Nanobody design against a DUF2087 domain-containing protein

The target is a DUF2087 domain-containing protein from Proteinivorax.

Target sequence: MNEIFETTQAQQEKIIKNYFEENEKLKLKQMPAKQKRKAVILKRIAEEFNPDSKYTEKEVNDLIENIYPDYVTIRRYLIEFGFMERTKDGSKYWIKR

Starting nanobody, numbered sequentially along the chain: QVKLEESGGGSVQTGGSLRLTCAASGRTFIIAIMGWFRQAPGKEREFVSGIDVDDGSTGYADSVKGRFTISRDNAKNTVDLQMNSLKPEDTAIYYCAAILLIDLLGGRGQYDYWGQGTQVTVSS

This is the structural model for those sequences.
Amino acid sequence: MNEIFETTQAQQEKIIKNYFEENEKLKLKQMPAKQKRKAVILKRIAEEFNPDSKYTEKEVNDLIENIYPDYVTIRRYLIEFGFMERTKDGSKYWIKR
Amino acid sequence: QVKLEESGGGSVQTGGSLRLTCAASGRTFIIAIMGWFRQAPGKEREFVSGIDVDDGSTGYADSVKGRFTISRDNAKNTVDLQMNSLKPEDTAIYYCAAILLIDLLGGRGQYDYWGQGTQVTVSS
């Protein structure tokens, strides 16, 4: 098991390097097709949120839009993959601890 | 969220074979690792085998290496455990379990979802 976790950490770094632009701001080049790669880019995007804050949907959208144009897909994935939670009415979003 | 259902348990004699299947349903795209654990009466639950559903990497407990084979079918969202050369000490309840992508990537080895278990009994 330890080797799987160590390999996974190295894979994360490589995927981040391949899918994000290296500049002043975090930009996602393209959406990965494979689920593990999706989860890696989502984890990196989730790190841009303050874990102690709650956000409106618009605040989430605006933050993600600076990273990738299809913020609706990223927002949905952040919930579906378990990085974020929200109220049933969508009024508040927060990072899942 | 995710449901795991085991099947294929039963009774066999020493030296026999059984094939267990774990079917995952619900939000299966969030699963990173599927694995098998077992628990004999009065003992702690122990790891048997696991597989990374993305790249197919496998792991086995020393006690089952060479006798058990784990395999996956991503189209069916199933994982099988082929158990050969069974011994009385393999008698246990076998549980399917899953680690989610978020936990694997976060460096956590906790299994998030568990099946109900299936009995395997190996007689002398």
């Amino acid at each position: 098991m330890n080797e799987i976790f160590e390999t996974t950490q190295a894979q994360q770094e490589k995927i981040i390097k391949n899918y994000f632009e290296e500049n002043e701001k975090l930009k996602l080049k393209q959406m990965p097709a494979k689920q593990k790669r999706k989860a890696v880019i989502l984890k990196r995007i989730a790190e841009e949120f303050n874990p102690d804050s709650k956000y409106t949907e618009k605040e989430v959208n605006d933050l993600i839009e600076n990273i990738y144009p299809d913020y609706v897909t990223i927002r949905r994935y952040l919930i579906e993959f378990g990085f974020m939670e929200r109220t049933k009415d969508g009024s508040k979003y927060w990072i899942k601890r | 969220q995710v449901k795991l259902e085991e099947s294929g348990g039963g009774s066999v004699q020493t030296g026999g074979s059984l094939r267990l299947t774990c079917a995952a349903s619900g939000r299966t795209f969030i699963i990173a690792i599927m694995g098998w654990f077992r628990q004999a009466p009065g003992k702690e639950r122990e790891f048997v085998s696991g597989i990374d559903v993305d790249d197919g990497s496998t792991g086995y407990a020393d006690s089952v290496k060479g006798r058990f084979t784990i395999s996956r079918d991503n189209a069916k969202n199933t994982v099988d455990l082929q158990m050969n050369s069974l011994k009385p000490e393999d008698t246990a309840i076998y549980y399917c379990a899953a680690i989610l992508l978020i936990d694997l990537l976060g460096g956590r080895g906790q299994y998030d979802y568990w099946g109900q278990g299936t009995q395997v009994t190996v007689s002398s």

Every structure and binding effect described here is computed, and nothing has been measured.

Round 1. The binder swaps I30Q and I102V are predicted to be very damaging. In the baseline, which is the starting design, Ile30 in CDR1 rests on target Phe81, and Ile102 in CDR3 lies against target Gly82 and Phe83. The variant has no reliable pose. Making one side chain polar and shortening the other may weaken the cover over this aromatic patch.

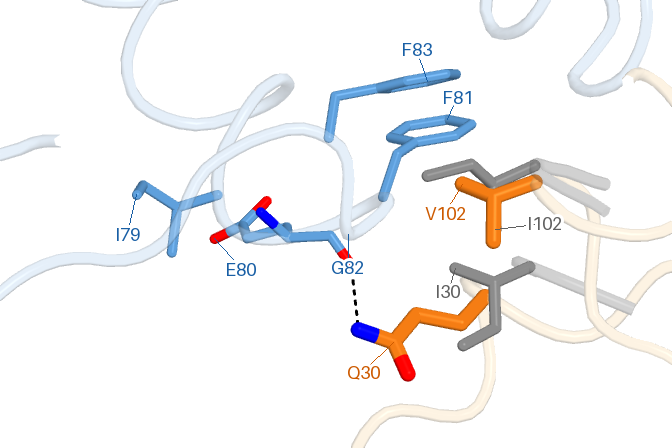
I30Q and I102V near target Phe81, Gly82 and Phe83, with old side chains in gray, new ones in orange and target residues in blue. Here and below, any dashes link polar atoms that lie close in one sampled model; some don't hold up in repeat predictions, and the text doesn't count them.

Round 2. F29G with I33F, both in CDR1, is expected to hurt badly. Binder Phe29 spans target Gln35, Glu80 and Phe81, while Ile33 touches target Met1. Glycine removes the ring and loosens the loop, and phenylalanine adds bulk at 33. Either could explain why the model cannot place the variant with confidence.

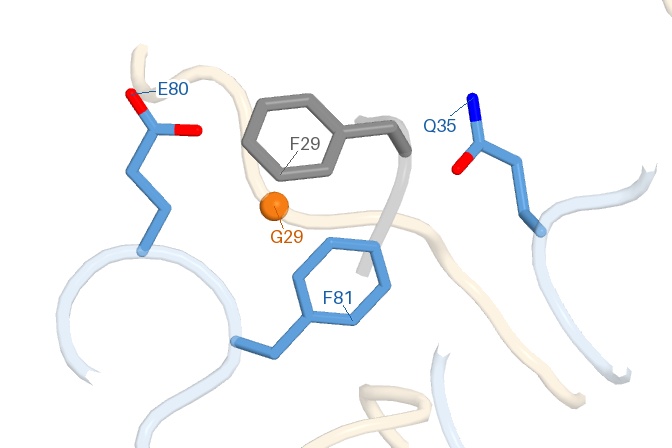
F29G, overlaid on the earlier design's pose, with target Gln35, Glu80 and Phe81.

Round 3. With R27L and L101I, the nanobody is less likely to bind, by the model. Arg27 in CDR1 hydrogen-bonds to the backbone of target Glu80, which leucine cannot do and only grazes. In CDR3, Leu101 contacts target Gln35, Lys36, Ala39 and Phe81, whereas isoleucine keeps just Gln35 and Ala39. A new contact between binder Asp52 and target Ile4 apparently does not compensate.

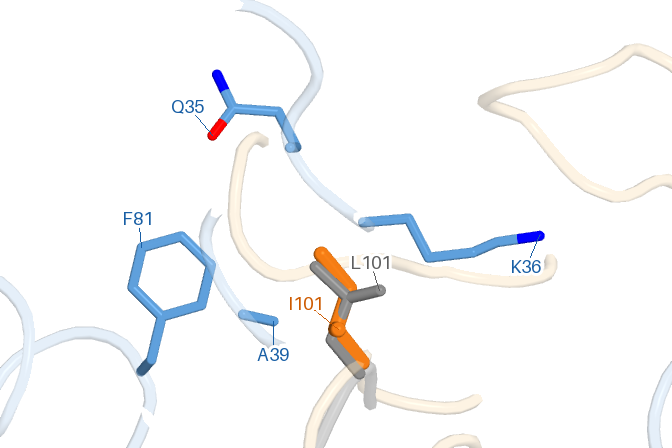
L101I with target Gln35, Lys36, Ala39 and Phe81.

Round 4. Pairing F29Y with L101I gives a design predicted to bind worse. Ile101 keeps all the leucine's partners this time, but the pose moves. Tyr29 leaves the phenylalanine's site for target Gly82 and a hydrogen bond to target Lys96, and binder Arg27 loses target Glu80. The added hydroxyl may draw the ring toward a polar partner.

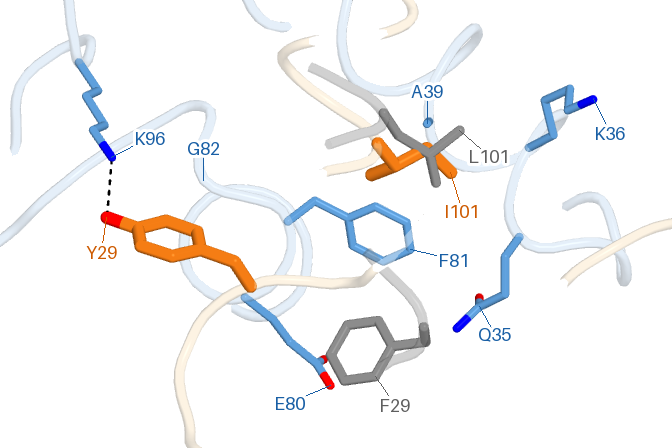
F29Y and L101I with target Gln35, Lys36, Phe81, Gly82 and Lys96.

Round 5. I30Y and L105Y together make binding far less likely, by the model. Leu105 in CDR3 nestles among target Gln12, Ala39, Val40 and Lys43, its backbone hydrogen-bonding to Gln9 and Gln12. Tyrosine may be too large for this site between helices, or for Ile30's place on target Phe81. No dependable pose emerges to settle which.

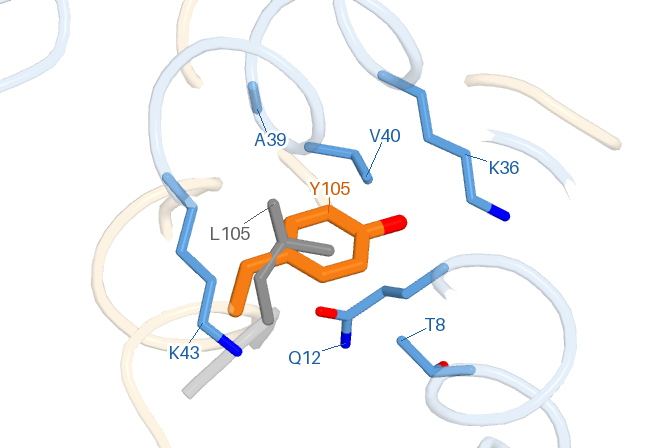
L105Y with target Gln12, Ala39, Val40 and Lys43.

Round 6. The swaps F29R and I99Y are expected to hurt. Arg29 still reaches target Gln35 and forms a salt bridge with Glu80, but gives up Phe81. In CDR3, Ile99 has no steady partner, and tyrosine merely brushes target Asn2. The result suggests that a charge pair is a poor trade for contact between aromatic rings, though Tyr99 may share the blame.

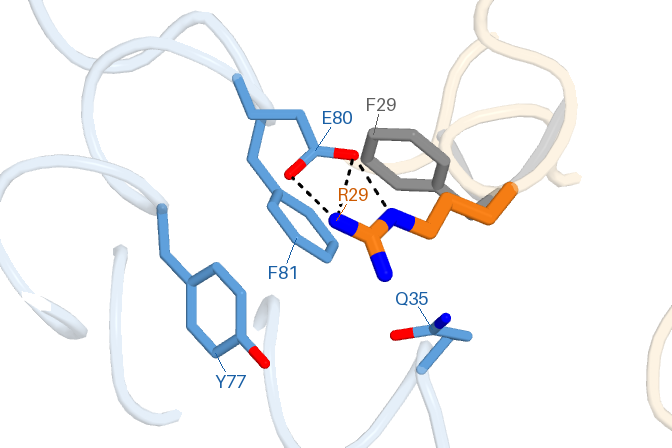
F29R with target Gln35, Glu80 and Phe81.

Round 7. A design carrying I102K and G107R, both in CDR3, is predicted to bind worse. Lys102 retains the isoleucine's contacts with target Gly82 and Phe83, and Arg107 leans on target Gln9, which glycine hardly reaches. The contacts do not explain the decline. Placing a charge beside an aromatic ring, or losing glycine's flexibility, might be the cost.

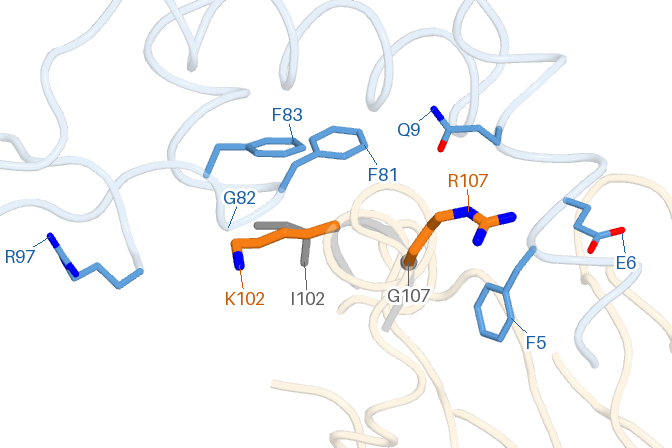
I102K and G107R with target Gln9, Gly82 and Phe83.

Round 8. D54E and D55E, both in CDR2, are predicted to be advantageous. Asp54 touches target Lys36, whereas Glu54 lies along Lys34 and Gln35 and hydrogen-bonds to the backbone of Gln35 and Lys36. Asp55 scarcely meets the target, but Glu55 forms a salt bridge with Lys36. The extra methylene probably lets each carboxylate reach this basic stretch. Binder Leu104 also gains a backbone hydrogen bond to target Gln9, while binder Arg27 loses its hydrogen bond to target Glu80. This design becomes the baseline.

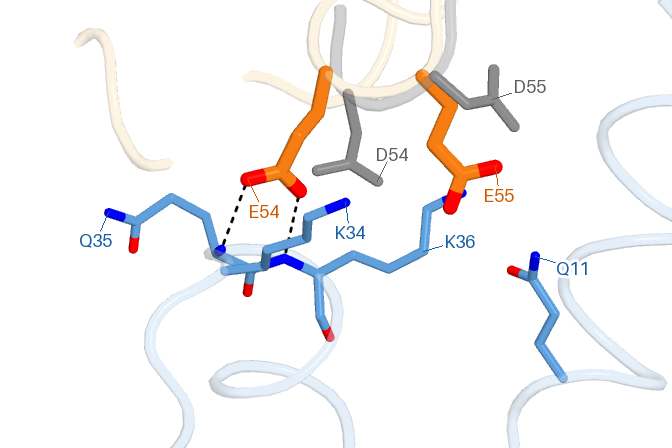
D54E and D55E with target Lys34, Gln35 and Lys36.

Round 9. Adding F29W and G50Q makes binding less likely, by the model. Trp29 keeps target Phe81 but loses Gln35 and Glu80, so the bigger ring seems to fit less well. Gln50 in CDR2 only skims target Met1 and Ile4, little more than glycine does. Binder Ile33 also loses target Met1, and binder Leu105 loses target Lys43.

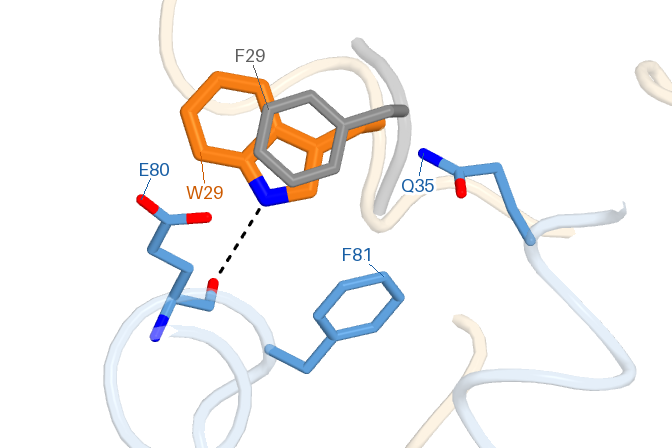
F29W with target Gln35, Glu80 and Phe81.

Round 10. I33Y with G107I is predicted to bind much worse. Binder Ile33 sits on target Met1 and Ile4. Tyrosine keeps Ile4 but turns to Lys36, hydrogen-bonding with it, while Ile107 finds no steady partner. The binder shifts and its Glu55 loses the salt bridge to target Lys36, so the tyrosine may be intruding on a lysine that is already well paired.

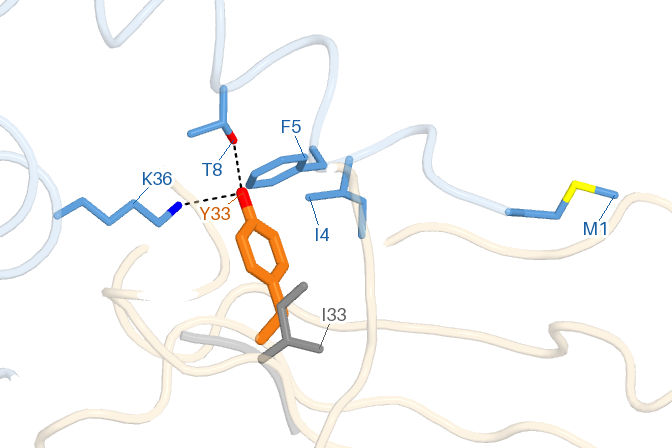
I33Y with target Met1, Ile4 and Lys36.

Round 11. The model expects I30P and G109N to hurt greatly. Pro30 still touches target Phe81, and Asn109 in CDR3 hydrogen-bonds to target Glu6, where glycine only grazes Phe5. However, the pose changes, parting binder Arg27 from target Glu80 and Ile33 from Met1, and breaking the Glu55 salt bridge. Both swaps restrict the backbone and may reshape their loops.

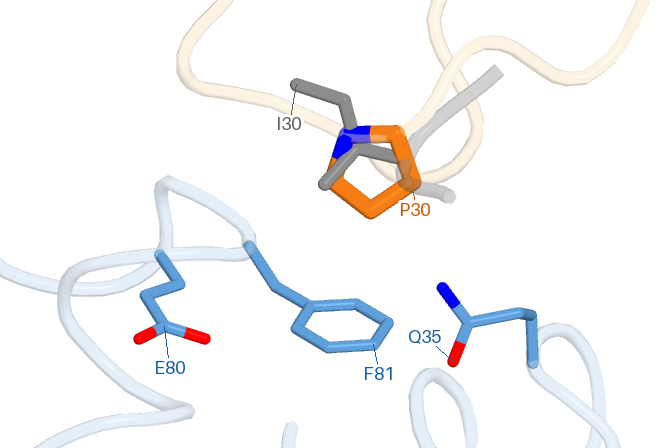
I30P with target Gln35, Glu80 and Phe81.

Round 12. With M34I in CDR1 and Q110K in CDR3, the nanobody is more likely to bind, by the model. Neither position steadily touches the target before or after, so the contacts offer no explanation. An indirect effect on loop support or charge is possible. Both swaps enter the baseline.

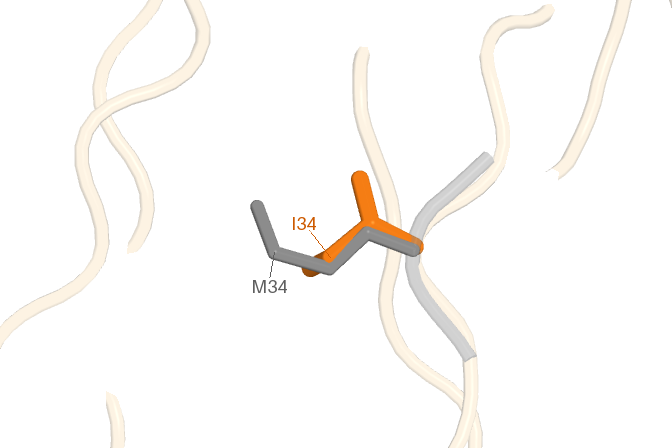
M34I, with no target residue close enough to be drawn.

Round 13. I30R and I102Y are predicted to be severely damaging. Tyr102 holds the isoleucine's place on target Gly82 and Phe83, but Arg30 leaves target Phe81 and ends up near target Lys96, where the positive charges probably repel. The binder repositions, and its Arg27, Phe29 and Ile33 lose target Glu80, Gln35 and Met1, respectively.

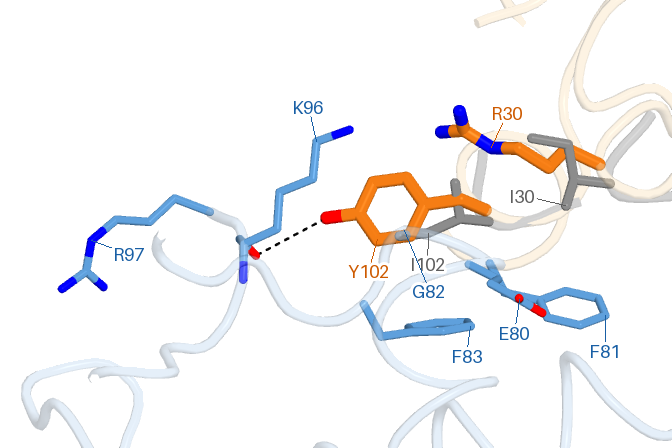
I30R and I102Y with target Phe81, Gly82, Phe83 and Lys96.

Round 14. Combining L101I with L105H is expected to hurt substantially. Ile101 loses target Lys36. His105 keeps target Gln12 and Ala39 and picks up Thr7, but lacks the leucine's contacts with Val40 and Lys43 and its backbone hydrogen bonds. The pose moves, taking binder Ile30 off target Phe81. As with tyrosine, a flat ring with a polar group may suit position 105 poorly.

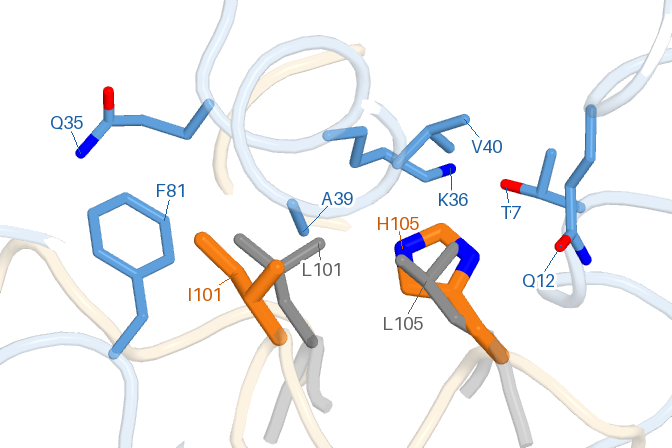
L101I and L105H with target Thr7, Gln12, Lys36, Ala39 and Val40.

Round 15. After F29S and L101R, binding is far less likely, by the model, and the pose is uncertain. Binder Phe29 and Leu101 both cover target Gln35 and Phe81. Serine is probably too small to do so, and arginine would bring a positive charge next to target Lys36.

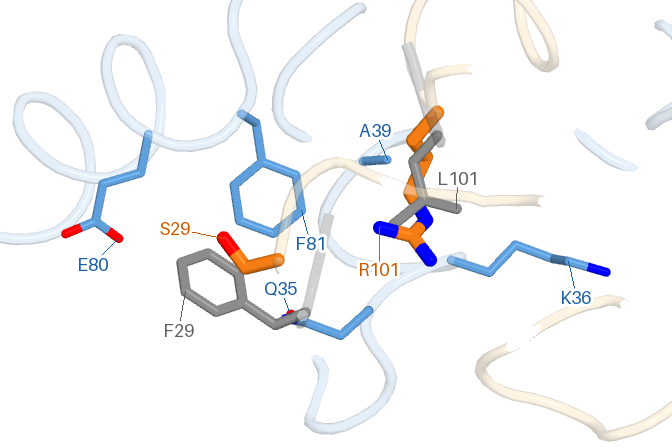
F29S and L101R with target Gln35, Lys36 and Phe81.

Round 16. The variant with E54Y and I99T is predicted to bind far worse. Tyr54 lies against target Gln35 and Lys36 without the glutamate's charge or its hydrogen bonds to their backbone. Binder Ile99, which in this baseline touches target Phe5, gives way to a threonine that hydrogen-bonds to Asn2 instead. The pose shifts and contacts with target Met1 and Ile4 are lost. Both sites plausibly prefer their earlier chemistry.

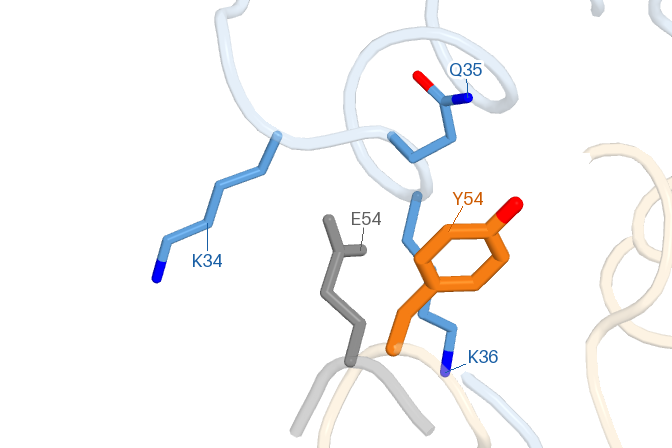
E54Y with target Lys34, Gln35 and Lys36.

Round 17. D52E and I99L are expected to help. Like the aspartate, Glu52 in CDR2 touches target Ile4 and forms a salt bridge with Lys36, and Leu99 stays on target Phe5. Binder Ile33 loses its contact with Phe5, and Leu104 its backbone hydrogen bond to target Gln9. The contacts alone do not explain the gain, though the new side chains may reach the same partners with less strain. The baseline takes on both swaps.

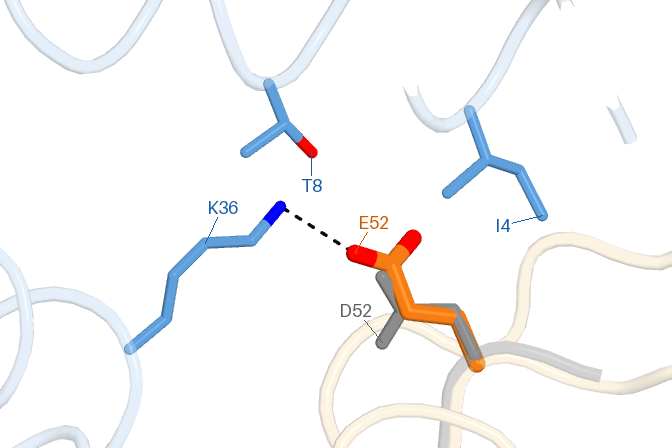
D52E with target Ile4, Thr8 and Lys36.

Round 18. I30L with L104Y is predicted to be highly damaging. Leu30 keeps target Phe81. In CDR3, Leu104 rests on target Phe5 and Thr8, whereas tyrosine spreads over Phe5, Glu6 and Thr7, hydrogen-bonding to Thr7 and the Phe5 backbone. These bonds come with a displaced pose, in which binder Ile33 loses target Met1, Glu52 loses Ile4 and Glu55 loses its salt bridge. The larger ring may be pushing the binder out of position.

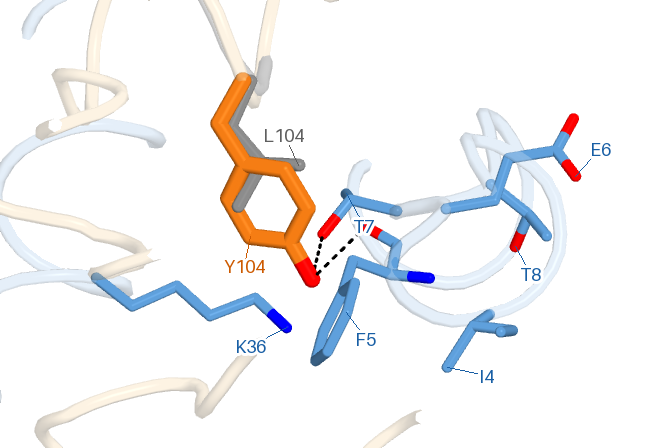
L104Y with target Phe5, Glu6, Thr7 and Thr8.

The best design is that of round 17, carrying M34I, D52E, D54E, D55E, I99L and Q110K. It is predicted to bind far better than the start, and its modelled interface is confident.

Final sequence: QVKLEESGGGSVQTGGSLRLTCAASGRTFIIAIIGWFRQAPGKEREFVSGIEVEEGSTGYADSVKGRFTISRDNAKNTVDLQMNSLKPEDTAIYYCAALLLIDLLGGRGKYDYWGQGTQVTVSS

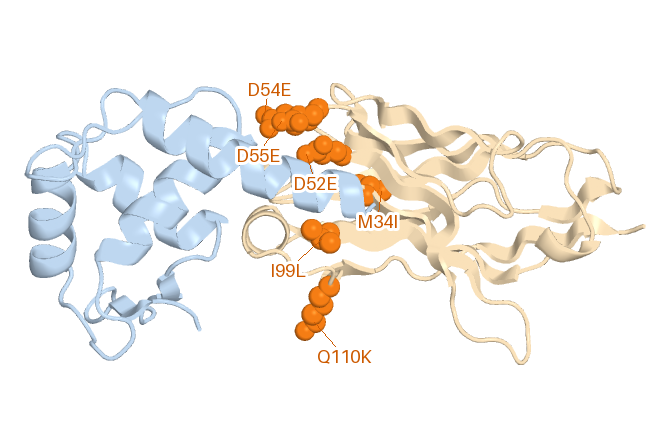
The final complex, with the target in pale blue, the binder in pale orange and side chains that differ from the start as orange spheres.

The swaps all come in pairs, so preferences at single positions are inferences. Around target Lys34, Gln35 and Lys36, the predictions favor long acidic side chains in CDR2. Binder Glu52 and Glu55 pair with Lys36, and Glu54 bonds to the target backbone.

Elsewhere they mainly favor well-fitted hydrophobic residues. In CDR1, Phe29 and Ile30 cover target Phe81, Ile33 meets Met1, and Arg27 lies against Glu80. In CDR3, Leu99 and Leu104 rest on target Phe5, Leu101 bridges Lys36, Ala39 and Phe81, and Ile102 covers Gly82 and Phe83. Binder Leu105 fills the site by target Ala39 and Val40 while its backbone bonds to Gln9 and Gln12.

The predictions disfavor replacing Phe29 or Ile30, even with similar residues, and putting rings at binder positions 33, 104 or 105. They also argue against positive charge near target Lys36 or Lys96, and against new hydrogen bonds that come at the price of the established pose.